# Substitutions in an antibody Fv modelled against a Devosia autotransporter

The target was an autotransporter domain-containing protein from Devosia sp. Root635, possibly a single domain of it. The site lay mostly on strands, with a few loop residues, and mixed charged, polar and nonpolar side chains.

Target sequence: MPYVSVATSLVPMAGVTLALKAETGVELADPLDGAAGRTAALDLGATWLLTPDITLSANLAAQQEWGLFDESIGRSVRMATLGARYAVSERFTYGARLSWSRHDDPGASYDKAGLALSLRGDF

Starting Fv: VH: QVQLQQSGPELVRPGASVKMSCKASGYTFTSYAMHWVKQRPGQALEWIGMIDPDKGYKTLNQKFRGKATLNVDKSSNTAYMQLSSLTSEDSAVYYCAREEGSDDYWGQGTTLTVSS VL: DIQMTQSPASLSASVGETVTITCRASENVFMLLTWYQQKQGKSPQLLVYNADFLAEGVPSRFSGSGSGTQFSLKINSLQPEDFGGYFCQHYFRFKYTFGGGTKLEVK

Computed backbone of the complex, before any changes:
Amino acid sequence: MPYVSVATSLVPMAGVTLALKAETGVELADPLDGAAGRTAALDLGATWLLTPDITLSANLAAQQEWGLFDESIGRSVRMATLGARYAVSERFTYGARLSWSRHDDPGASYDKAGLALSLRGDF
Amino acid sequence: QVQLQQSGPELVRPGASVKMSCKASGYTFTSYAMHWVKQRPGQALEWIGMIDPDKGYKTLNQKFRGKATLNVDKSSNTAYMQLSSLTSEDSAVYYCAREEGSDDYWGQGTTLTVSS
Amino acid sequence: DIQMTQSPASLSASVGETVTITCRASENVFMLLTWYQQKQGKSPQLLVYNADFLAEGVPSRFSGSGSGTQFSLKINSLQPEDFGGYFCQHYFRFKYTFGGGTKLEVK
């Protein structure tokens, strides 16, 4: 399937990285389902090394589907994530992540949301 | 309370077609997409596609285009899948499933056996 | 399309051991990765969604991790009921793809 994508990142200051990925493409018609469509996706990310041991992160992502030759609007997904990691030592890292996503189409709309806490130990 | 009841086992000959059903209850049928999944014995799950029962929008895995056809009957809260031009590779258990939030609901599976 | 590589394909372990199963995607799937458990003769059951959120009723000995292209499922202190099949699944470009699966067997 033909898709075009762009990915880039920049470091506006020490310890901060911003990243962008965008793509668009065409889903060609299949004789049996009769559908053709266009898709687009965007991913924006940020990572901040607040200290040598603490990393913060944020991410926004979106995907959208449309009809190729008509104005129909298909499915969409929206996602946002915030995270923090704390390396207590070389062996132990605490983490926390908040996430939210919204899935939309006329017959399948729902949210997913949560908080995840983690402790990783390497022995 | 949410239930997905699938049709019974099917034994068919190569080259034939089969139509299996998935009757939904315990929720508003038109508010959630219905997915179909294939699993051959001892093999991985394969996503076949999904159908939006309200507007009829469908998405199929490319592998199943020309093989699977998805439909719904809103009046009976039933999703259907038809498989055509059957071969031994189509012998599998077929599941319907509905995803929502932190939960999934799966049917019990329909076993299809294609043999001469 | 996205390729999912799940490893190992089979794994033998004893009750009380800790095991890790991995999934690798060929492209970034963000956090939209799901883990299922499937016992013999049964339909799949949701275990983890959005990479690291436990589904309702799932014991805390299960944990998911990862993002982007690399994901793991860890099972601490295996119980007899944990033996069976495990599958990852992702959602990308409005299509779903399952990993090849892992069969977890008692040693």

All structures and binding outcomes were predicted by a model, and none was measured experimentally. Binder residues are prefixed H: (heavy chain) or L: (light chain), and unprefixed residues belong to the target. Numbering is sequential along each chain. Each mutant was built on the running best, initially the starting Fv, and compared with it.

## 1. CDR-H3 and CDR-L2

According to the prediction, H:p.Gly101Arg + L:p.Ala51Ser made the binder no better or worse at holding the target. H:Arg101 packed against Tyr110, which the glycine had only grazed, while L:51 made no stable contact in either form. The pose shifted, and neither substitution was kept.

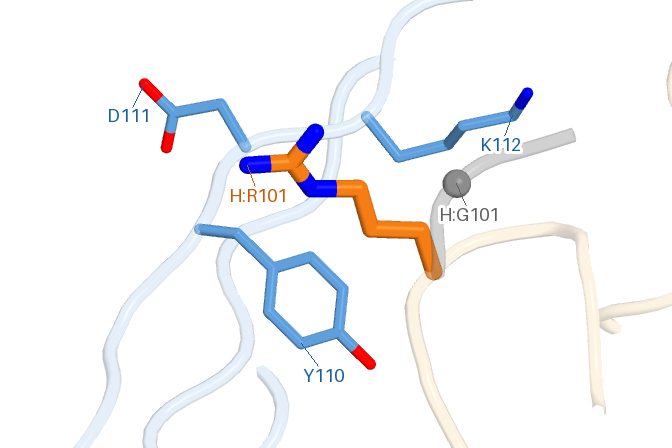
H:p.Gly101Arg beside Tyr110, Asp111 and Lys112, with the old side chain in gray, the new one in orange and target residues in blue. Dashes in these pictures mark polar contacts in a single prediction; the text goes by what most predictions agree on, which may be fewer bonds.

## 2. CDR-H3

H:p.Glu99Val tied with the running best in predicted binding and was not kept. Valine lost the glutamate's hydrogen bond and packing with Tyr110 and its salt bridge to Lys112, so these contacts appeared dispensable at this stage.

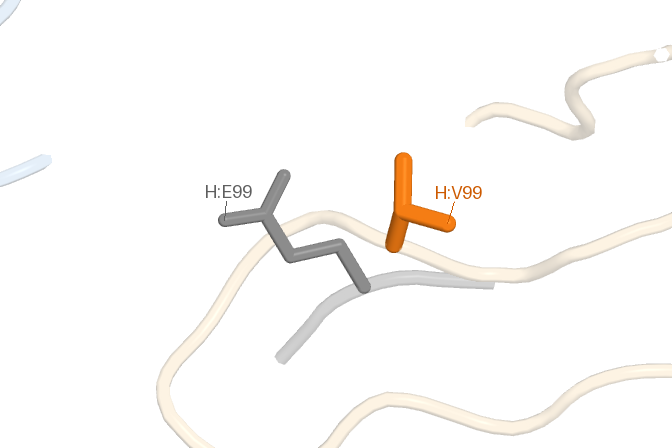
H:p.Glu99Val, with the old binder laid onto the new pose and no target residue near enough to draw.

## 3. CDR-H2 and CDR-L3

Modelling suggested that, upon H:p.Asp54Leu + L:p.Arg93Glu, the binder lost affinity, and the pair was dropped. The mutant could not be placed reliably. H:Asp54 had made no stable contact, whereas L:Arg93 had touched Tyr3, formed a salt bridge with Glu23 and bonded to Gln63 through its backbone. Repulsion from Glu23 was a plausible cause, though not isolated.

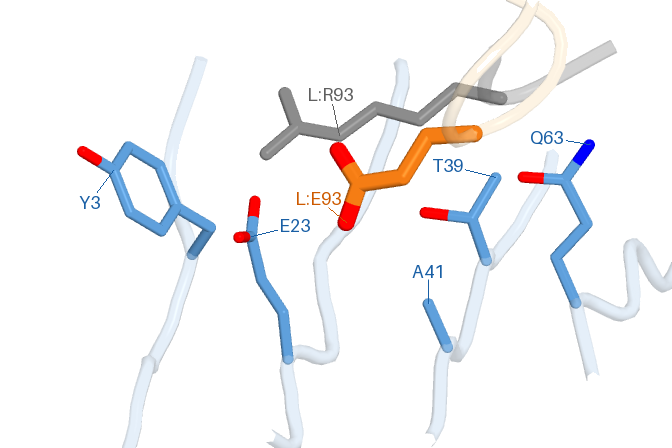
L:p.Arg93Glu near Tyr3, Glu23 and Gln63.

## 4. CDR-H2

H:p.Asp52Ser was predicted to make the binder better at holding the target and became the running best. Aspartate had rested against Pro106; serine hydrogen-bonded to that residue's backbone, and H:Tyr57 gained a bond to Glu65. A small hydroxyl donor probably suited this loop better than a carboxylate, which cannot normally donate.

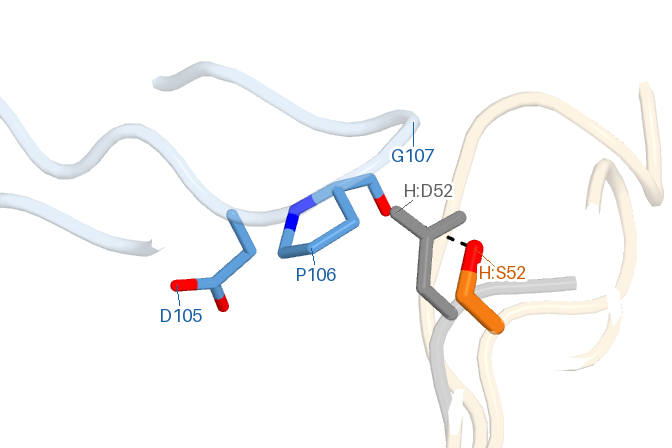
H:p.Asp52Ser beside Asp105, Pro106 and Gly107.

## 5. CDR-L1 and CDR-L3

For L:p.Phe30Thr + L:p.Phe94Tyr, predicted binding strongly favored the running best, which stayed. No dependable pose emerged. L:Phe30 had contacted Ala41 and Asp43, and L:Phe94 had lain against Gln63, Gln64, Glu65, Arg75 and Ser76. That enclosed position may have lacked room for a hydroxyl, but the two effects were not separated.

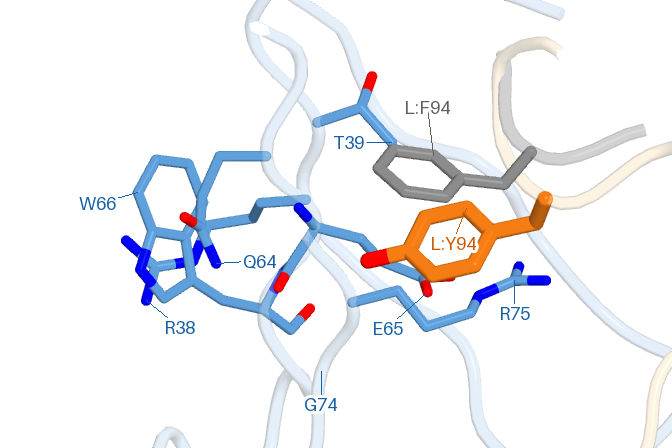
L:p.Phe94Tyr, laid onto the earlier design's pose, near Gln64, Glu65 and Arg75.

## 6. CDR-H3 and CDR-L3

Upon H:p.Ser102Asp + L:p.Phe92Asn, the binder lost modelled affinity, and the pair was discarded. Two marginal contacts became a salt bridge from H:Asp102 to Lys112 and a hydrogen bond from L:Asn92 to Gln63. However, the pose moved, H:Tyr57 lost Glu65 and Pro106, and H:Glu99 lost its bridge to Lys112. The disruption apparently outweighed the new bonds.

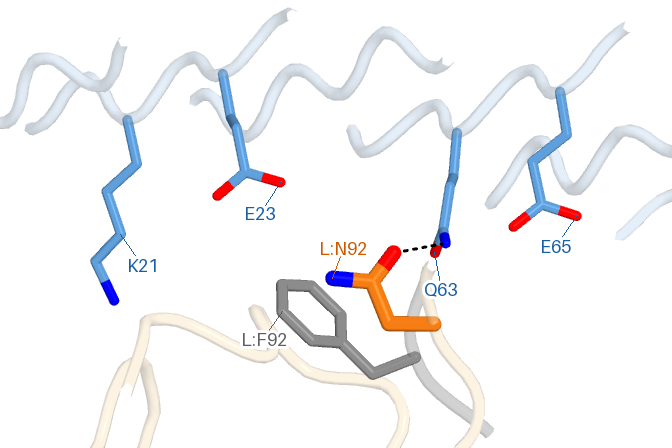
L:p.Phe92Asn near Glu23, Gln63 and Glu65.

## 7. CDR-L2

According to the prediction, L:p.Phe53Thr made the binder far worse at holding the target, and it was rejected. Phenylalanine had covered Ser99, Gly114 and Leu115; the mutant had no reliable pose. Glycine leaves a strand's surface open to a partner's side chain, and threonine was probably too small or polar to fill that space.

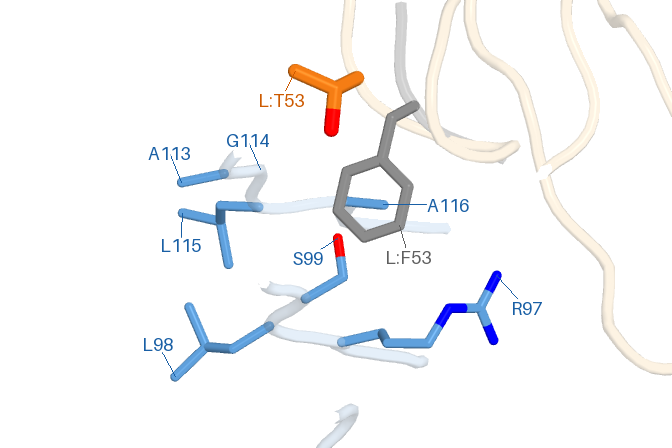
L:p.Phe53Thr near Ser99, Gly114 and Leu115.

## 8. CDR-L3

L:p.Tyr91His had the advantage in predicted binding and became the running best. Packing against Val77 gave way to a hydrogen bond from the binder's backbone to Gln63, and L:Phe53 gained contact with Arg97. The smaller ring may have helped indirectly, by letting the loop settle.

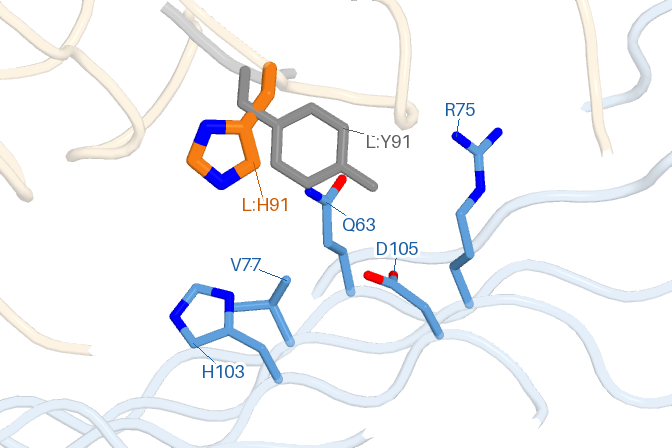
L:p.Tyr91His near Gln63, Arg75 and Val77.

## 9. CDR-H1 and CDR-L2

Modelling suggested that, upon H:p.Tyr32Arg + L:p.Phe53Ile, the binder gained affinity, and both were carried forward. H:Arg32 lay against Tyr110, as the tyrosine had. L:Ile53 gave up Arg97 and Leu98 but kept Ser99, Gly114, Leu115 and Ala116, while L:Asn50 gained a hydrogen bond to Ser101. Neither substitution could be credited alone, but L:53 seemed to need nonpolar bulk more than a ring.

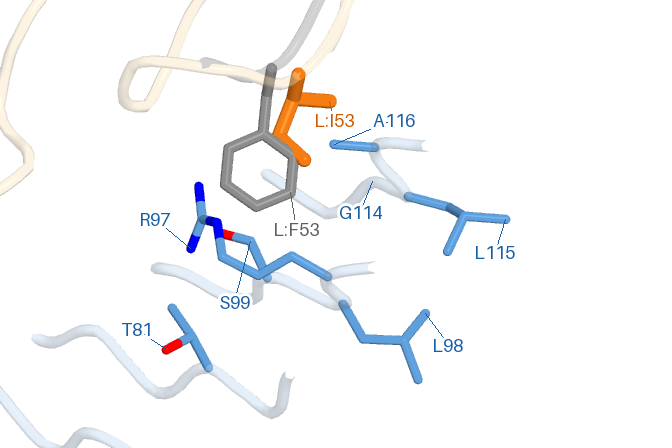
L:p.Phe53Ile near Ser99, Gly114, Leu115 and Ala116.

## 10. CDR-H3

H:p.Glu100Tyr + H:p.Asp103Phe was predicted to improve the binder's hold and became the running best. Where glutamate had only brushed Tyr110, H:Tyr100 packed against Tyr110 and Lys112, bonded to the backbone of Asp111 and used its own backbone to bond with Lys112. H:Gly101 gained a backbone bond to Tyr110, and H:Glu99 switched its salt bridge from Lys112 to Arg75. H:103 made no lasting contact before or after, so the tyrosine was the likelier, though unconfirmed, contributor.

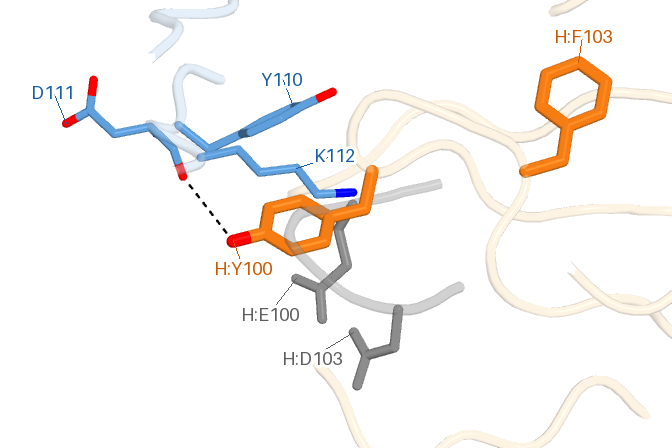
H:p.Glu100Tyr + H:p.Asp103Phe with Tyr110, Asp111 and Lys112.

## 11. CDR-L3

For L:p.Arg93Phe, the predicted advantage lay with the running best, which was retained. The ring spread over Glu23, Thr24 and Thr39 to Ala41, and the backbone bond to Gln63 survived, but the salt bridge and the Tyr3 contact were lost. Together with mutant 3, this suggested that positive charge mattered here more than broad packing.

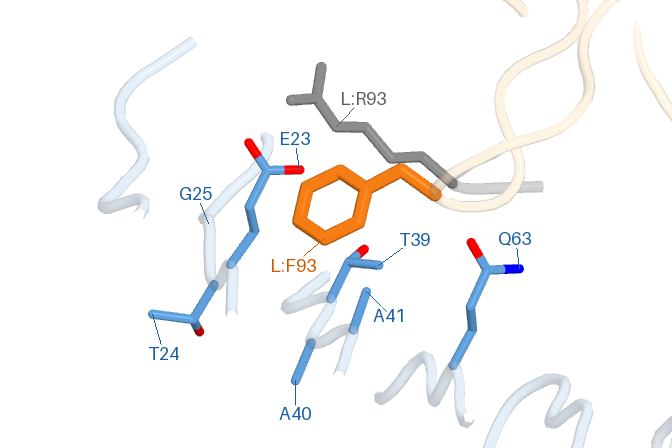
L:p.Arg93Phe near Glu23, Thr39, Ala41 and Gln63.

## 12. CDR-H1 and CDR-H3

Upon H:p.Ser31Val + H:p.Gly101Trp, modelled affinity fell sharply, and neither was kept. H:31 remained peripheral. H:Trp101 kept the backbone bond to Tyr110 and added packing along Ser101 to His103 and Tyr110 to Lys112, but H:Tyr100 lost its bond to Asp111. The indole may have crowded the loop, although arginine had been tolerated here in an earlier background.

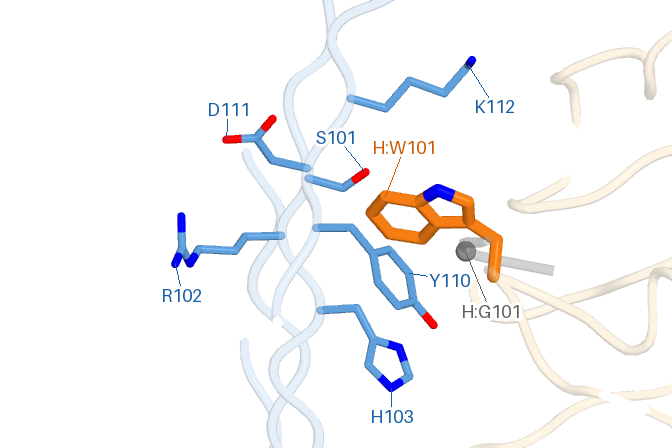
H:p.Gly101Trp near Ser101, His103, Tyr110 and Lys112.

## 13. CDR-H2

According to the prediction, H:p.Lys55Gln left the binder's hold about unchanged, and it was not adopted. Both side chains lay against Pro106 and Gly107, a contact that apparently needed no charge.

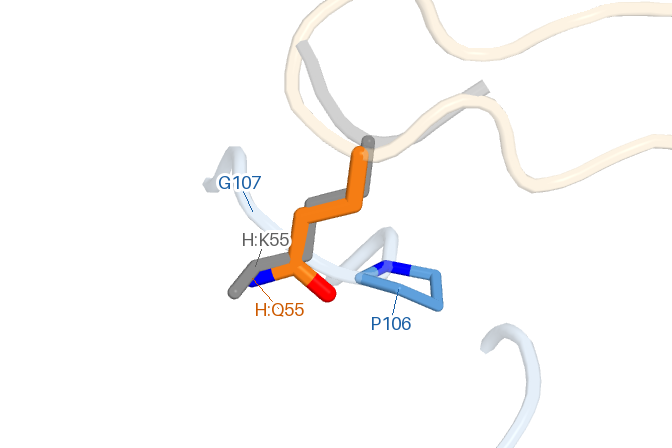
H:p.Lys55Gln beside Pro106 and Gly107.

## 14. CDR-L1 and CDR-L3

Against L:p.Met31Asp + L:p.Phe94His, the running best had a large predicted advantage and stayed. L:Asp31 turned a faint contact with Arg97 into a salt bridge. L:His94 bonded to the backbone of Arg75 but lost Gln64 and Val77. As in mutant 5, a more polar ring at L:94 accompanied a large loss, though again with a second substitution present.

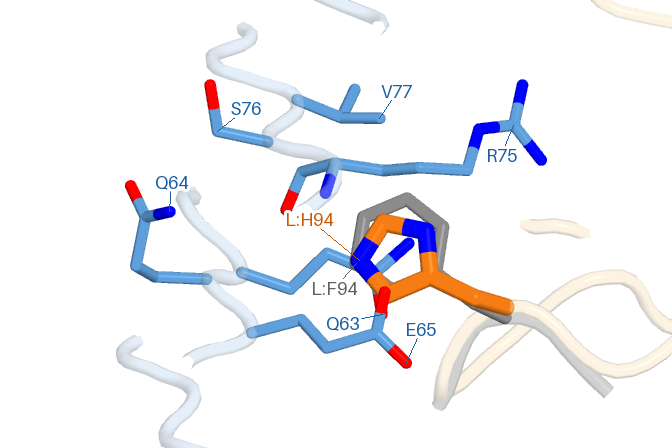
L:p.Phe94His near Gln63, Gln64, Glu65, Arg75 and Val77.

## 15. CDR-H1

Modelling suggested that, upon H:p.Ser31Leu, the binder retained its affinity; the running best stayed. Leucine, like serine, only skimmed Ala108 and Tyr110, and H:Ser52 moved its hydrogen bond from Pro106 to Asp105. This tolerance pointed toward the tryptophan as the likelier liability in mutant 12.

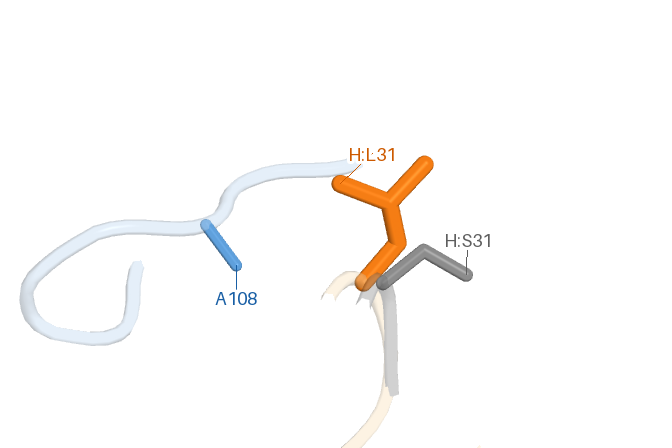
H:p.Ser31Leu beside Ala108.

## 16. CDR-L1

L:p.Phe30Gly tied with the running best in predicted binding and was not kept. Packing against Lys21 and Asp43 largely disappeared, while L:Asn28 reached Lys21, perhaps compensating. The ring appeared dispensable, which cast further suspicion on L:p.Phe94Tyr in mutant 5.

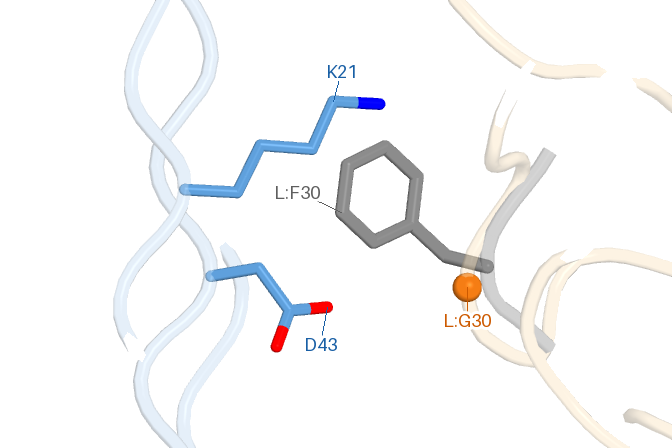
L:p.Phe30Gly near Lys21 and Asp43.

## 17. CDR-H1 and CDR-H3

Upon H:p.Arg32Gln + H:p.Ser102Tyr, the binder lost modelled affinity, and the pair was dropped. H:Gln32 still touched Tyr110. H:Tyr102 packed against and hydrogen-bonded to Lys112, which serine had scarcely reached, but H:Tyr100 lost its backbone bond to that lysine and L:Tyr49 lost its packing there. As in mutant 6, a larger H:102 may have competed with existing contacts, although a cost from removing the arginine was not excluded.

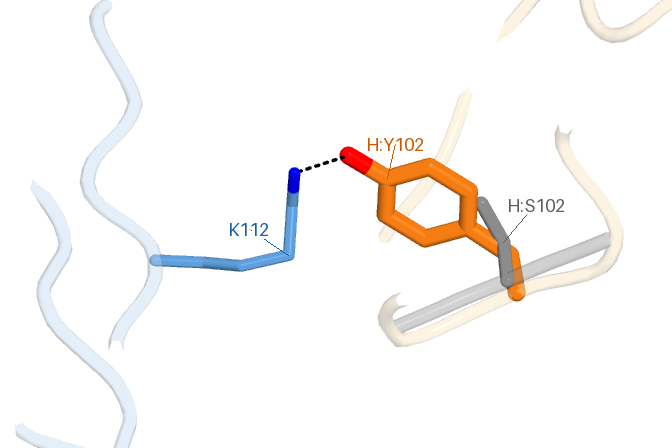
H:p.Ser102Tyr beside Lys112.

## The resulting design and what the target favored

Mutant 10 was the overall best, with a confidently modelled interface and far better predicted binding than the start. It carried H:p.Tyr32Arg + H:p.Asp52Ser + H:p.Glu100Tyr + H:p.Asp103Phe + L:p.Phe53Ile + L:p.Tyr91His.

Final Fv: VH: QVQLQQSGPELVRPGASVKMSCKASGYTFTSRAMHWVKQRPGQALEWIGMISPDKGYKTLNQKFRGKATLNVDKSSNTAYMQLSSLTSEDSAVYYCAREYGSFDYWGQGTTLTVSS VL: DIQMTQSPASLSASVGETVTITCRASENVFMLLTWYQQKQGKSPQLLVYNADILAEGVPSRFSGSGSGTQFSLKINSLQPEDFGGYFCQHHFRFKYTFGGGTKLEVK

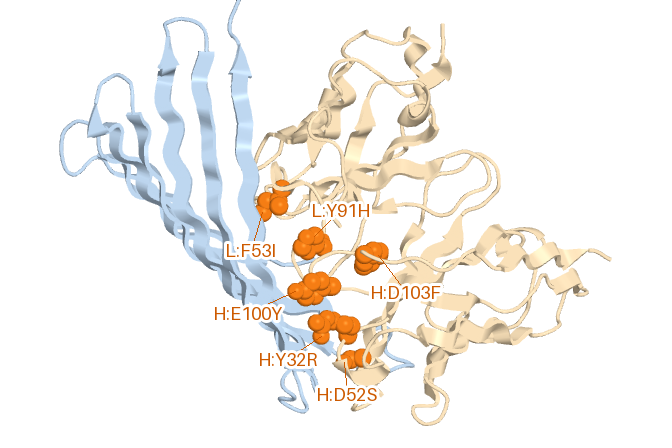
The whole final complex, with the target in pale blue, the binder in pale orange and side chains that differ from the start as orange spheres.

In the light chain, the predictions favored a sizeable nonpolar side chain at L:53 over Gly114 and Leu115, a positive charge at L:93 facing Glu23, and histidine over tyrosine at L:91. On evidence from paired substitutions only, they also favored phenylalanine at L:94, between the strands bearing Gln63 and Arg75.

In the heavy chain, they favored a small hydrogen-bond donor at H:52 beside Pro106. Tyrosine at H:100 along Tyr110 to Lys112, with arginine at H:32 against Tyr110, was also favored, though neither was tested alone. H:31, H:55 and L:30 tolerated the single substitutions tried, as did H:99 in the starting design.

The predictions argued against threonine at L:53 and loss of the charge at L:93. Less certainly, they argued against polar rings at L:94, tryptophan at H:101 and larger residues at H:102, especially where new contacts displaced those already made around Asp111 and Lys112.